# Side-chain changes in a minibinder against a CBS domain protein

The site on this CBS domain-containing protein from Gammaproteobacteria poses a mixed chemical problem: its helices present leucines and isoleucines close to acidic and basic side chains. The starting binder addressed it with 65 residues arranged in two helices.

Target sequence: MLVSDYMSSTPITVQQEDNYDLAFEIMEKKNMHHLPVVDNENQVVGIVTRRDLQLAARYFKEAPVEIAEVMHTPVYTTNANTPLASAAKQMNDNRIGCLPVIGDDKIVAGMLTETDLIRALSDLLDS

Starting binder sequence: DDEKELIKRIRKIERIFKKVMKKAKQLSPKMRKEFEPLIEFLMRRYEENREELAEIKKEEEEDSQ

Predicted complex (target, then binder):
Amino acid sequence: MLVSDYMSSTPITVQQEDNYDLAFEIMEKKNMHHLPVVDNENQVVGIVTRRDLQLAARYFKEAPVEIAEVMHTPVYTTNANTPLASAAKQMNDNRIGCLPVIGDDKIVAGMLTETDLIRALSDLLDS
Amino acid sequence: DDEKELIKRIRKIERIFKKVMKKAKQLSPKMRKEFEPLIEFLMRRYEENREELAEIKKEEEEDSQ
């Protein structure tokens, strides 16, 4: 099993200079829990989570706070051709719930999440 | 809300662990090698989600006093 077999392709991203409200709106509308944060060259610079945005909303309300101020760094990434077991080990070792998937140019190509690993495990058991 | 979401995550992981326990003896050694890192990740997430849920419930008890 490879990361590409289970990842979500063409992920929705946000820019680090965007207001955190934008990320919160996207997560609510799309029922998402994590968003990769990119720079103006589409390279991954961080991760924002729904929990972090919920906390930010309580303290800052509608203040113009940039995503860069609330995102997690450093960000760990993986590649589409990485074995899924290796990506799962990376997620476990670093205590993270998702991995942005990048190409050779470090441009985001997808996301691998806890839900994807559950689905992979279920498929493995049914085979 | 946060509590309901944590409960959903915990239950998802519990369901897959029940399947693992039923089918574990049927897996080849190669499949077990791919399988084990996924299980280890989910075990850690399960523990983390249960700990967070307990903290939320403890805060609810303190707020109601």

Every structure and effect described here comes from a computed prediction of the interface, not from measurement.

## R to Q at position 44

Binder R44, on the second helix, hydrogen-bonded to target N92 and lay against target R95 despite their shared charge. With glutamine, the predicted association was disfavored relative to the start, which remained the working design.

Q44 still touched R95 but lost N92, and binder E5 lost target H33. Relieving the repulsion apparently did not repay the loss of a hydrogen bond here.

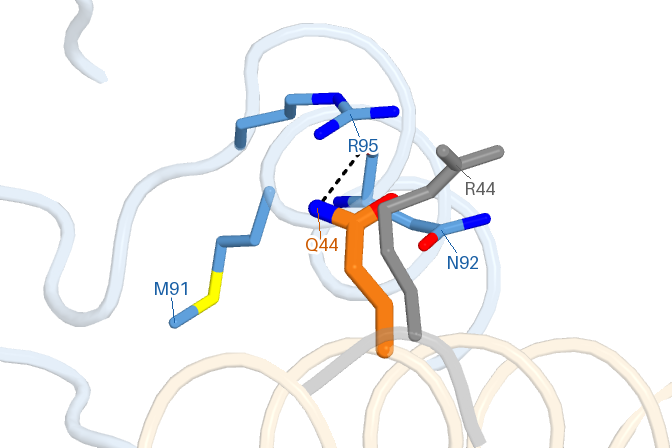
R to Q at position 44 beside target M91, N92 and R95, with the old side chain gray, the new one orange and target residues blue. In every panel, a dashed line is a polar contact in that particular model; some don't hold up in repeat predictions, and the text doesn't count them.

## R to F at position 9 and I to S at position 13

On the binder's first helix, R9 sat near the like-charged target R51, while I13 grazed target E114 and I118. Together, the changes made the predicted interaction neither stronger nor weaker, and they were dropped.

F9 reached target I118, whereas S13 had no steady contact. A nonpolar gain and loss may have canceled.

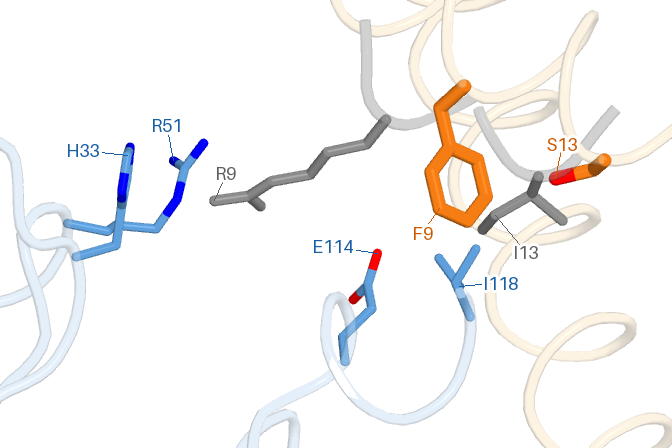
R to F at position 9 and I to S at position 13, with target H33, R51, E114 and I118.

## K to L at position 23

Binder K23, on the first helix, formed a salt bridge with target D126, rested on target L125 and hydrogen-bonded to its backbone. Leucine was predicted to be unfavorable and was not kept.

L23 only brushed L125. A hydrocarbon side chain can make neither polar contact, which probably explains the setback.

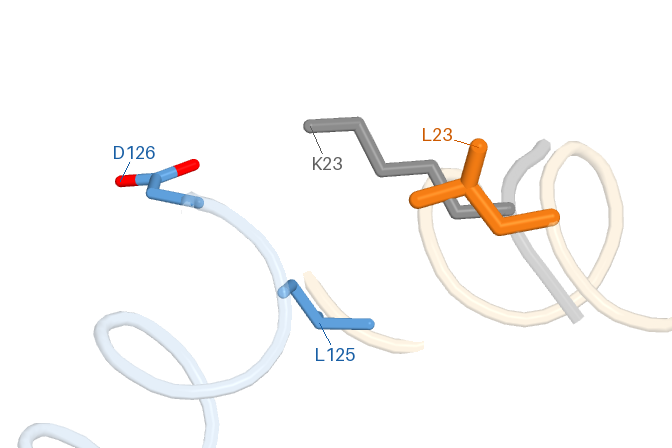
K to L at position 23, with target L125 and D126.

## M to H at position 31

Binder M31, early in the second helix, scarcely reached target L124 and S127. With histidine, the predicted association was favored, and this variant became the working design.

H31 settled against L124, suggesting that its compact ring fitted better than flexible methionine. Elsewhere, binder D2, I16 and E34 gained contacts with target Q54, I118 and M1, respectively, although some other contacts disappeared.

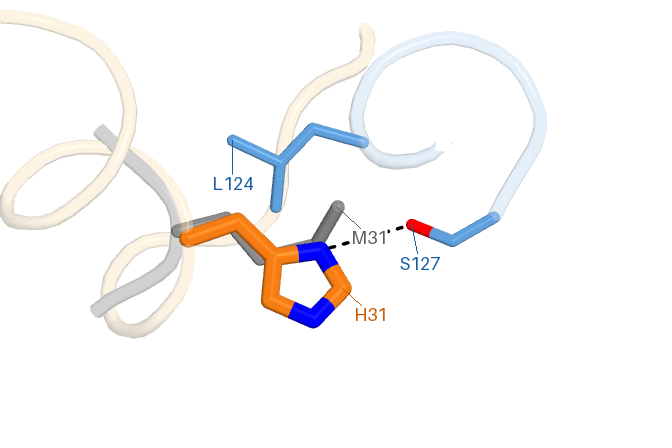
M to H at position 31, with target L124 and S127.

## K to Y at position 12, V to T at 20, P to D at 37 and L to F at 42

Binder K12 skimmed target T115 and I118, while binder V20, P37 and L42 lay against target L121, A85 and I118, respectively. These changes made the predicted interaction far weaker and were discarded.

No reliable pose emerged, so contacts cannot explain the result. Added polarity against nonpolar surface and crowding by phenylalanine are both possible.

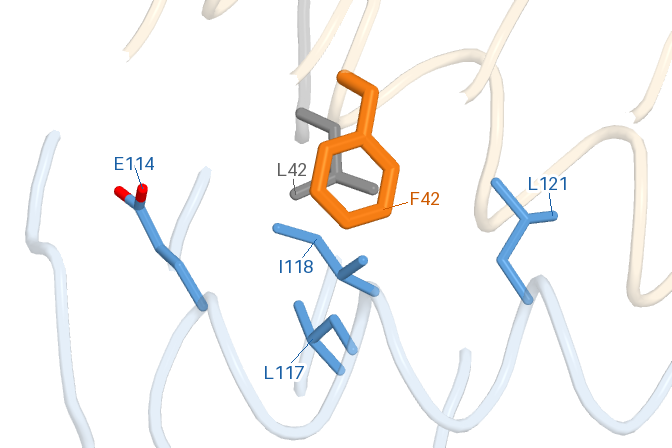
L to F at position 42, with target E114, L117, I118 and L121.

## E to D at position 5, L to V at 27, L to I at 38 and I to L at 39

Binder E5 touched target H33, and the binder's loop residue L27 touched target L125. On the second helix, L38 covered target L84, L117, A120 and L121, and I39 grazed that same L121. The combination was computed to be favorable and was carried forward.

D5 kept H33 and added a salt bridge to target R50, while binder R9 paired with target E114. I38 retained the leucines but lost A120, and V27 and L39 made only light contact. The new charge pairs may explain the gain, though no change was tested alone.

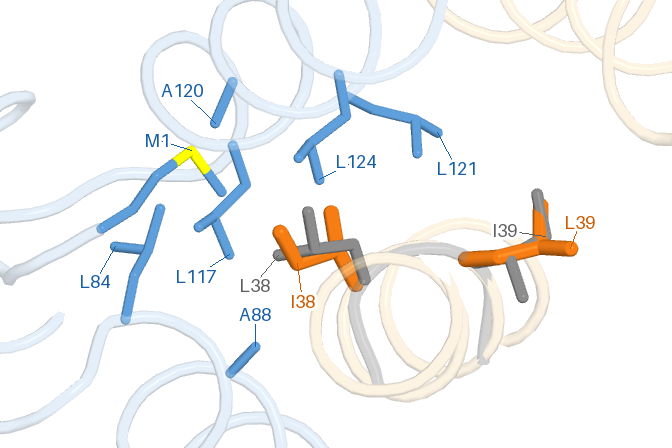
L to I at position 38 and I to L at position 39, with target L84, L117, A120 and L121.

## L to E at position 42

Binder L42, on the second helix, rested on target I118. With glutamate, the predicted association was strongly disfavored relative to the working design, so leucine stayed.

E42 touched target I118 and L121 but lay close to the acidic target E114, and binder I16 and K19 lost contacts with target S122. Burying a carboxylate beside another negative charge probably incurred both desolvation and repulsion.

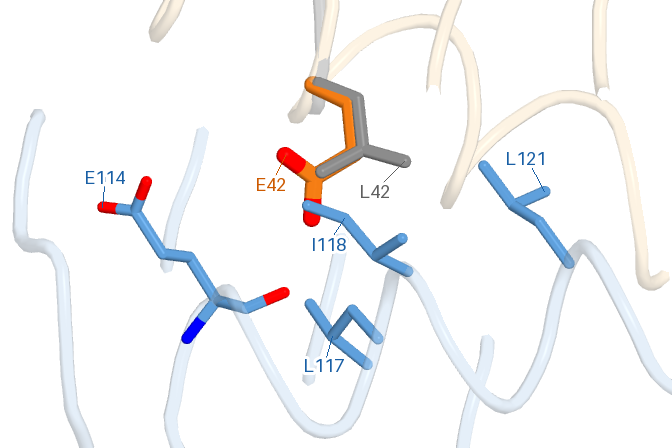
L to E at position 42, with target E114, L117, I118 and L121.

## K to R at position 19, V to F at 20, L to I at 42 and R to K at 44

Binder K19 engaged target S122, L125 and D126, and V20 brushed target L121 and L125. Binder L42 met target I118, while R44 contacted target N92 and R95. The changes made the modelled interaction much weaker, and none was kept.

R19 retained its partners, F20 lay on L125, and I42 added target L117. K44, however, lost the N92 hydrogen bond while staying near the positive R95, and binder R9 lost its salt bridge. Those losses may have outweighed the added packing, but the cause was not isolated.

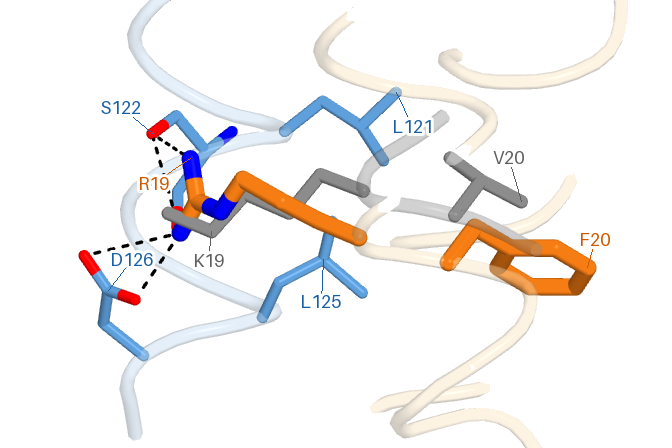
K to R at position 19 and V to F at position 20, with target L121, S122, L125 and D126.

## K to R at position 23, E to D at 34, F to I at 35 and R to H at 45

Binder K23 and R45 formed salt bridges with target D126 and E114, respectively. Binder E34 contacted target M1 and L124, and F35 covered target L121 and L125. The set had essentially no predicted effect and was not adopted.

R23 kept its bridge, D34 lost M1, and I35 touched L121 and L124. H45 replaced the E114 bridge with a hydrogen bond. These exchanges may have balanced out.

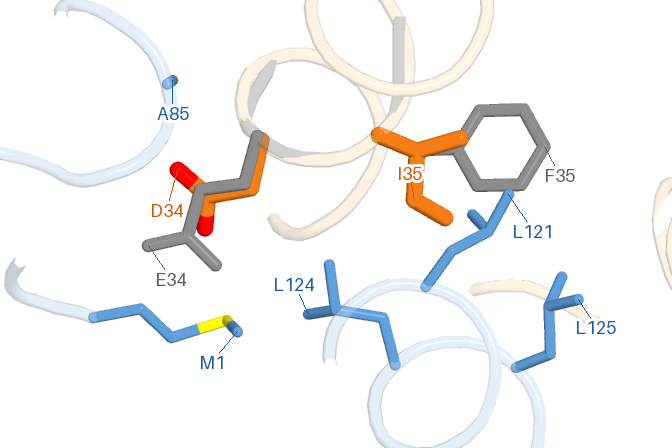
F to I at position 35 and E to D at position 34, with target M1, L121, L124 and L125.

## E to R at position 40

Binder E40, on the second helix, made only glancing contact with target N92. With arginine, the predicted association was on par with the working design, which was retained.

R40 was equally peripheral, which probably explains why reversing the charge mattered so little.

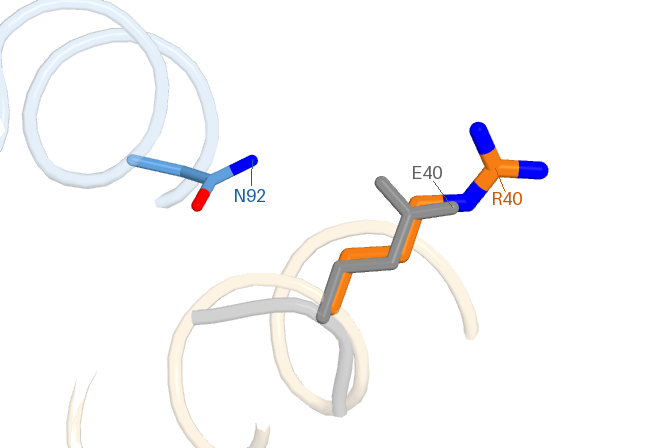
E to R at position 40, with target N92.

## R to Y at position 44 and E to Q at position 48

Binder R44 still hydrogen-bonded to target N92 beside the positive target R95, which binder E48 hardly touched. The pair made the predicted interaction stronger and entered the working design.

Y44 lay against R95 and hydrogen-bonded to its backbone, while Q48 had no steady contact. Unlike glutamine earlier, tyrosine removed the repulsion while still supplying a hydrogen bond. That is a plausible reason, although position 48 may have contributed.

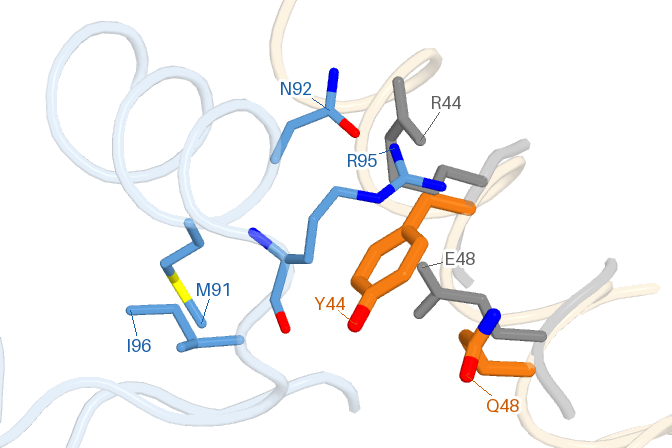
R to Y at position 44 and E to Q at position 48, with target M91, N92, R95 and I96.

## K to P at position 12 and Y to M at position 44

Binder K12 grazed target I118, and binder Y44 held target R95 through packing and a backbone hydrogen bond. The changes were predicted to be unfavorable and were set aside.

M44 touched target N92 and R95 without that bond. P12 still grazed I118, but binder D2 and D5 lost contacts with target R50 and H33. Proline may have distorted the first helix, an effect inseparable here from losing tyrosine.

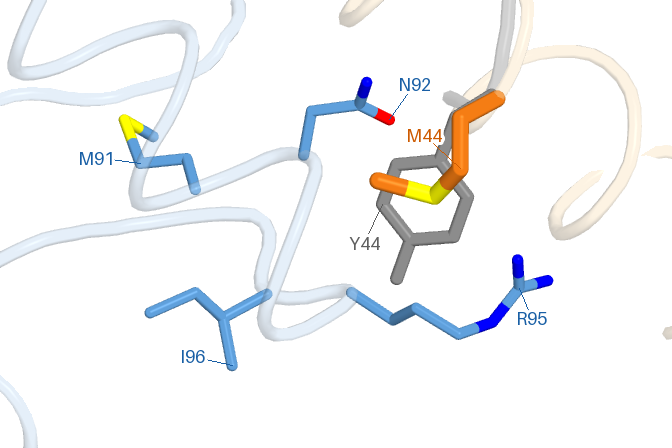
Y to M at position 44, with target M91, N92, R95 and I96.

## K to R at position 58

Binder K58, late in the second helix, had no lasting contact with the target. The arginine variant's predicted association matched that of the working design, and lysine stayed.

The new side chain also found no partner, consistent with a conservative change outside the interface.

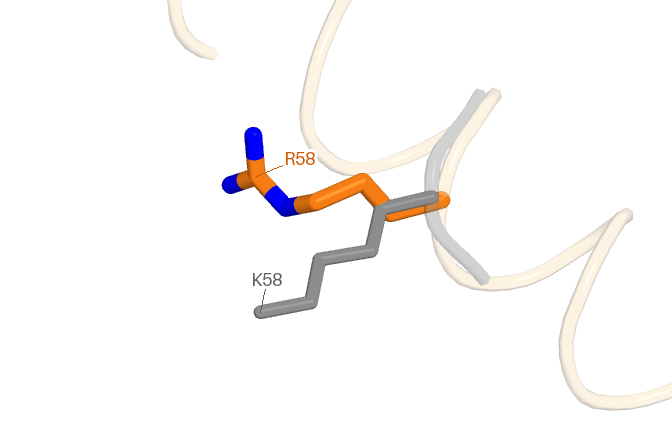
K to R at binder position 58, with no target residue close enough to be drawn.

## I to K at position 13, R to H at 45, E to W at 52 and I to D at 56

Binder I13 lay against target E114 and I118, and R45 touched target G97 and paired with target E114. Binder E52 contacted target R51, while I56 skimmed target R51 and Q54. The changes made the computed interaction far weaker and were rejected.

The binder could not be placed reliably, leaving no contacts to interpret. H45 had been tolerated in another combination, so the other changes are suspects, but none can be singled out.

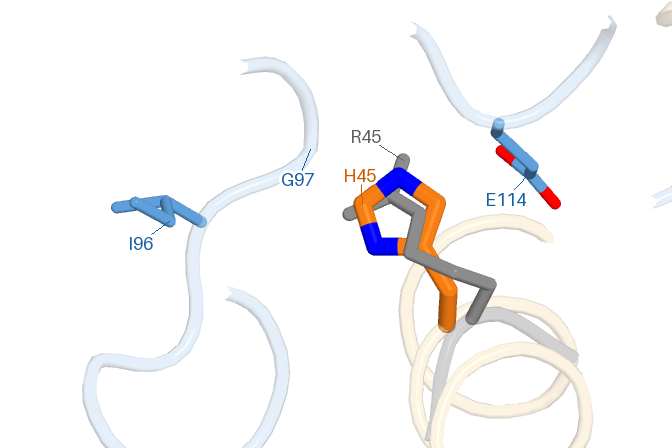
R to H at position 45, with target I96, G97 and E114.

## K to P at position 19, A to G at 24, F to I at 41 and D to E at 63

Binder K19 engaged target S122, L125 and D126, and A24 brushed target L125. Binder F41 spanned target M91, N92, E114 and L117, while D63 paired with target R58. The variant's predicted association was disfavored, leaving the working design unchanged.

P19 lost lysine's hydrogen bond and salt bridge. I41 lost E114 but gained a backbone hydrogen bond with N92, and G24 and E63 behaved like their predecessors. Lost contacts or helix destabilization by proline and glycine could be responsible.

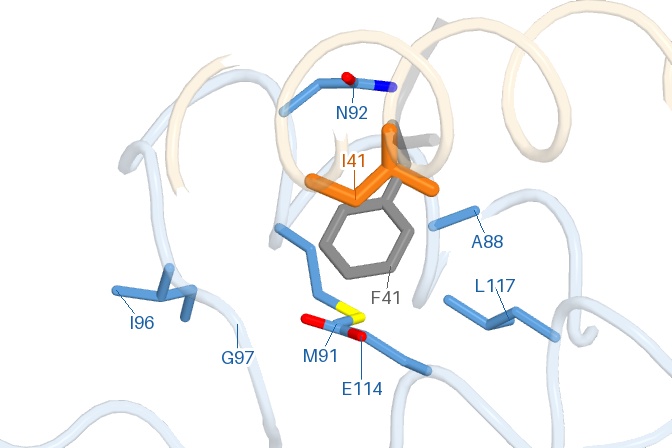
F to I at position 41, with target M91, N92, E114 and L117.

## K to R at position 23

Binder K23 rested on target L125 and paired with target D126. Arginine made the predicted interaction neither stronger nor weaker and was not adopted.

R23 kept the salt bridge without the L125 packing. Alongside the leucine variant, this suggests that positive charge mattered most here.

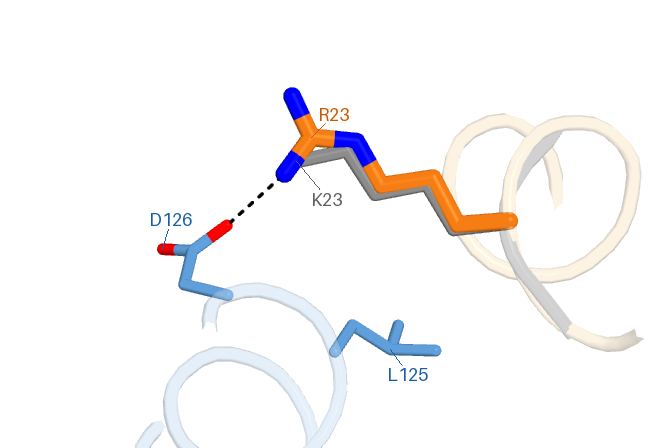
K to R at position 23, with target L125 and D126.

## The resulting design and what the target wants

The best design came from the variant that introduced Y44 and Q48, and it also carried D5, V27, H31, I38 and L39. Its predicted interaction was far better than that of the start, with a confidently modelled interface.

Final binder sequence: DDEKDLIKRIRKIERIFKKVMKKAKQVSPKHRKEFEPILEFLMYRYEQNREELAEIKKEEEEDSQ

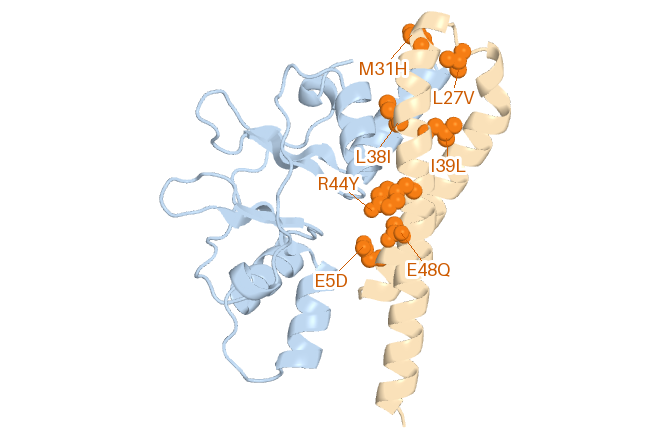
The final complex, with the target pale blue, the binder pale orange and side chains that differ from the start as orange spheres.

The predictions favor a nonpolar center, with binder I13, I16, V20, F35, I38, F41 and L42 covering target L117, I118, L121 and L125. Of these, only position 42 was tested alone, and leucine was strongly preferred to glutamate. Nearby, histidine at binder position 31 suited target L124.

Around that center, the predictions favor matched polar groups: lysine or arginine at binder position 23 for target D126 and, probably, an uncharged hydrogen-bond donor such as tyrosine at 44 for target R95. The final model also paired binder K19 with target D126, binder R9 and R45 with target E114, and acidic residues near both binder ends with target R50, R51 and R58. Binder positions 40 and 58 tolerated arginine without benefit.

The predictions argue against placing an acid in the nonpolar center beside target E114, or removing polar contacts at the rim without replacing them. Prolines newly placed within the first helix also look best avoided, although they were only tried alongside other changes.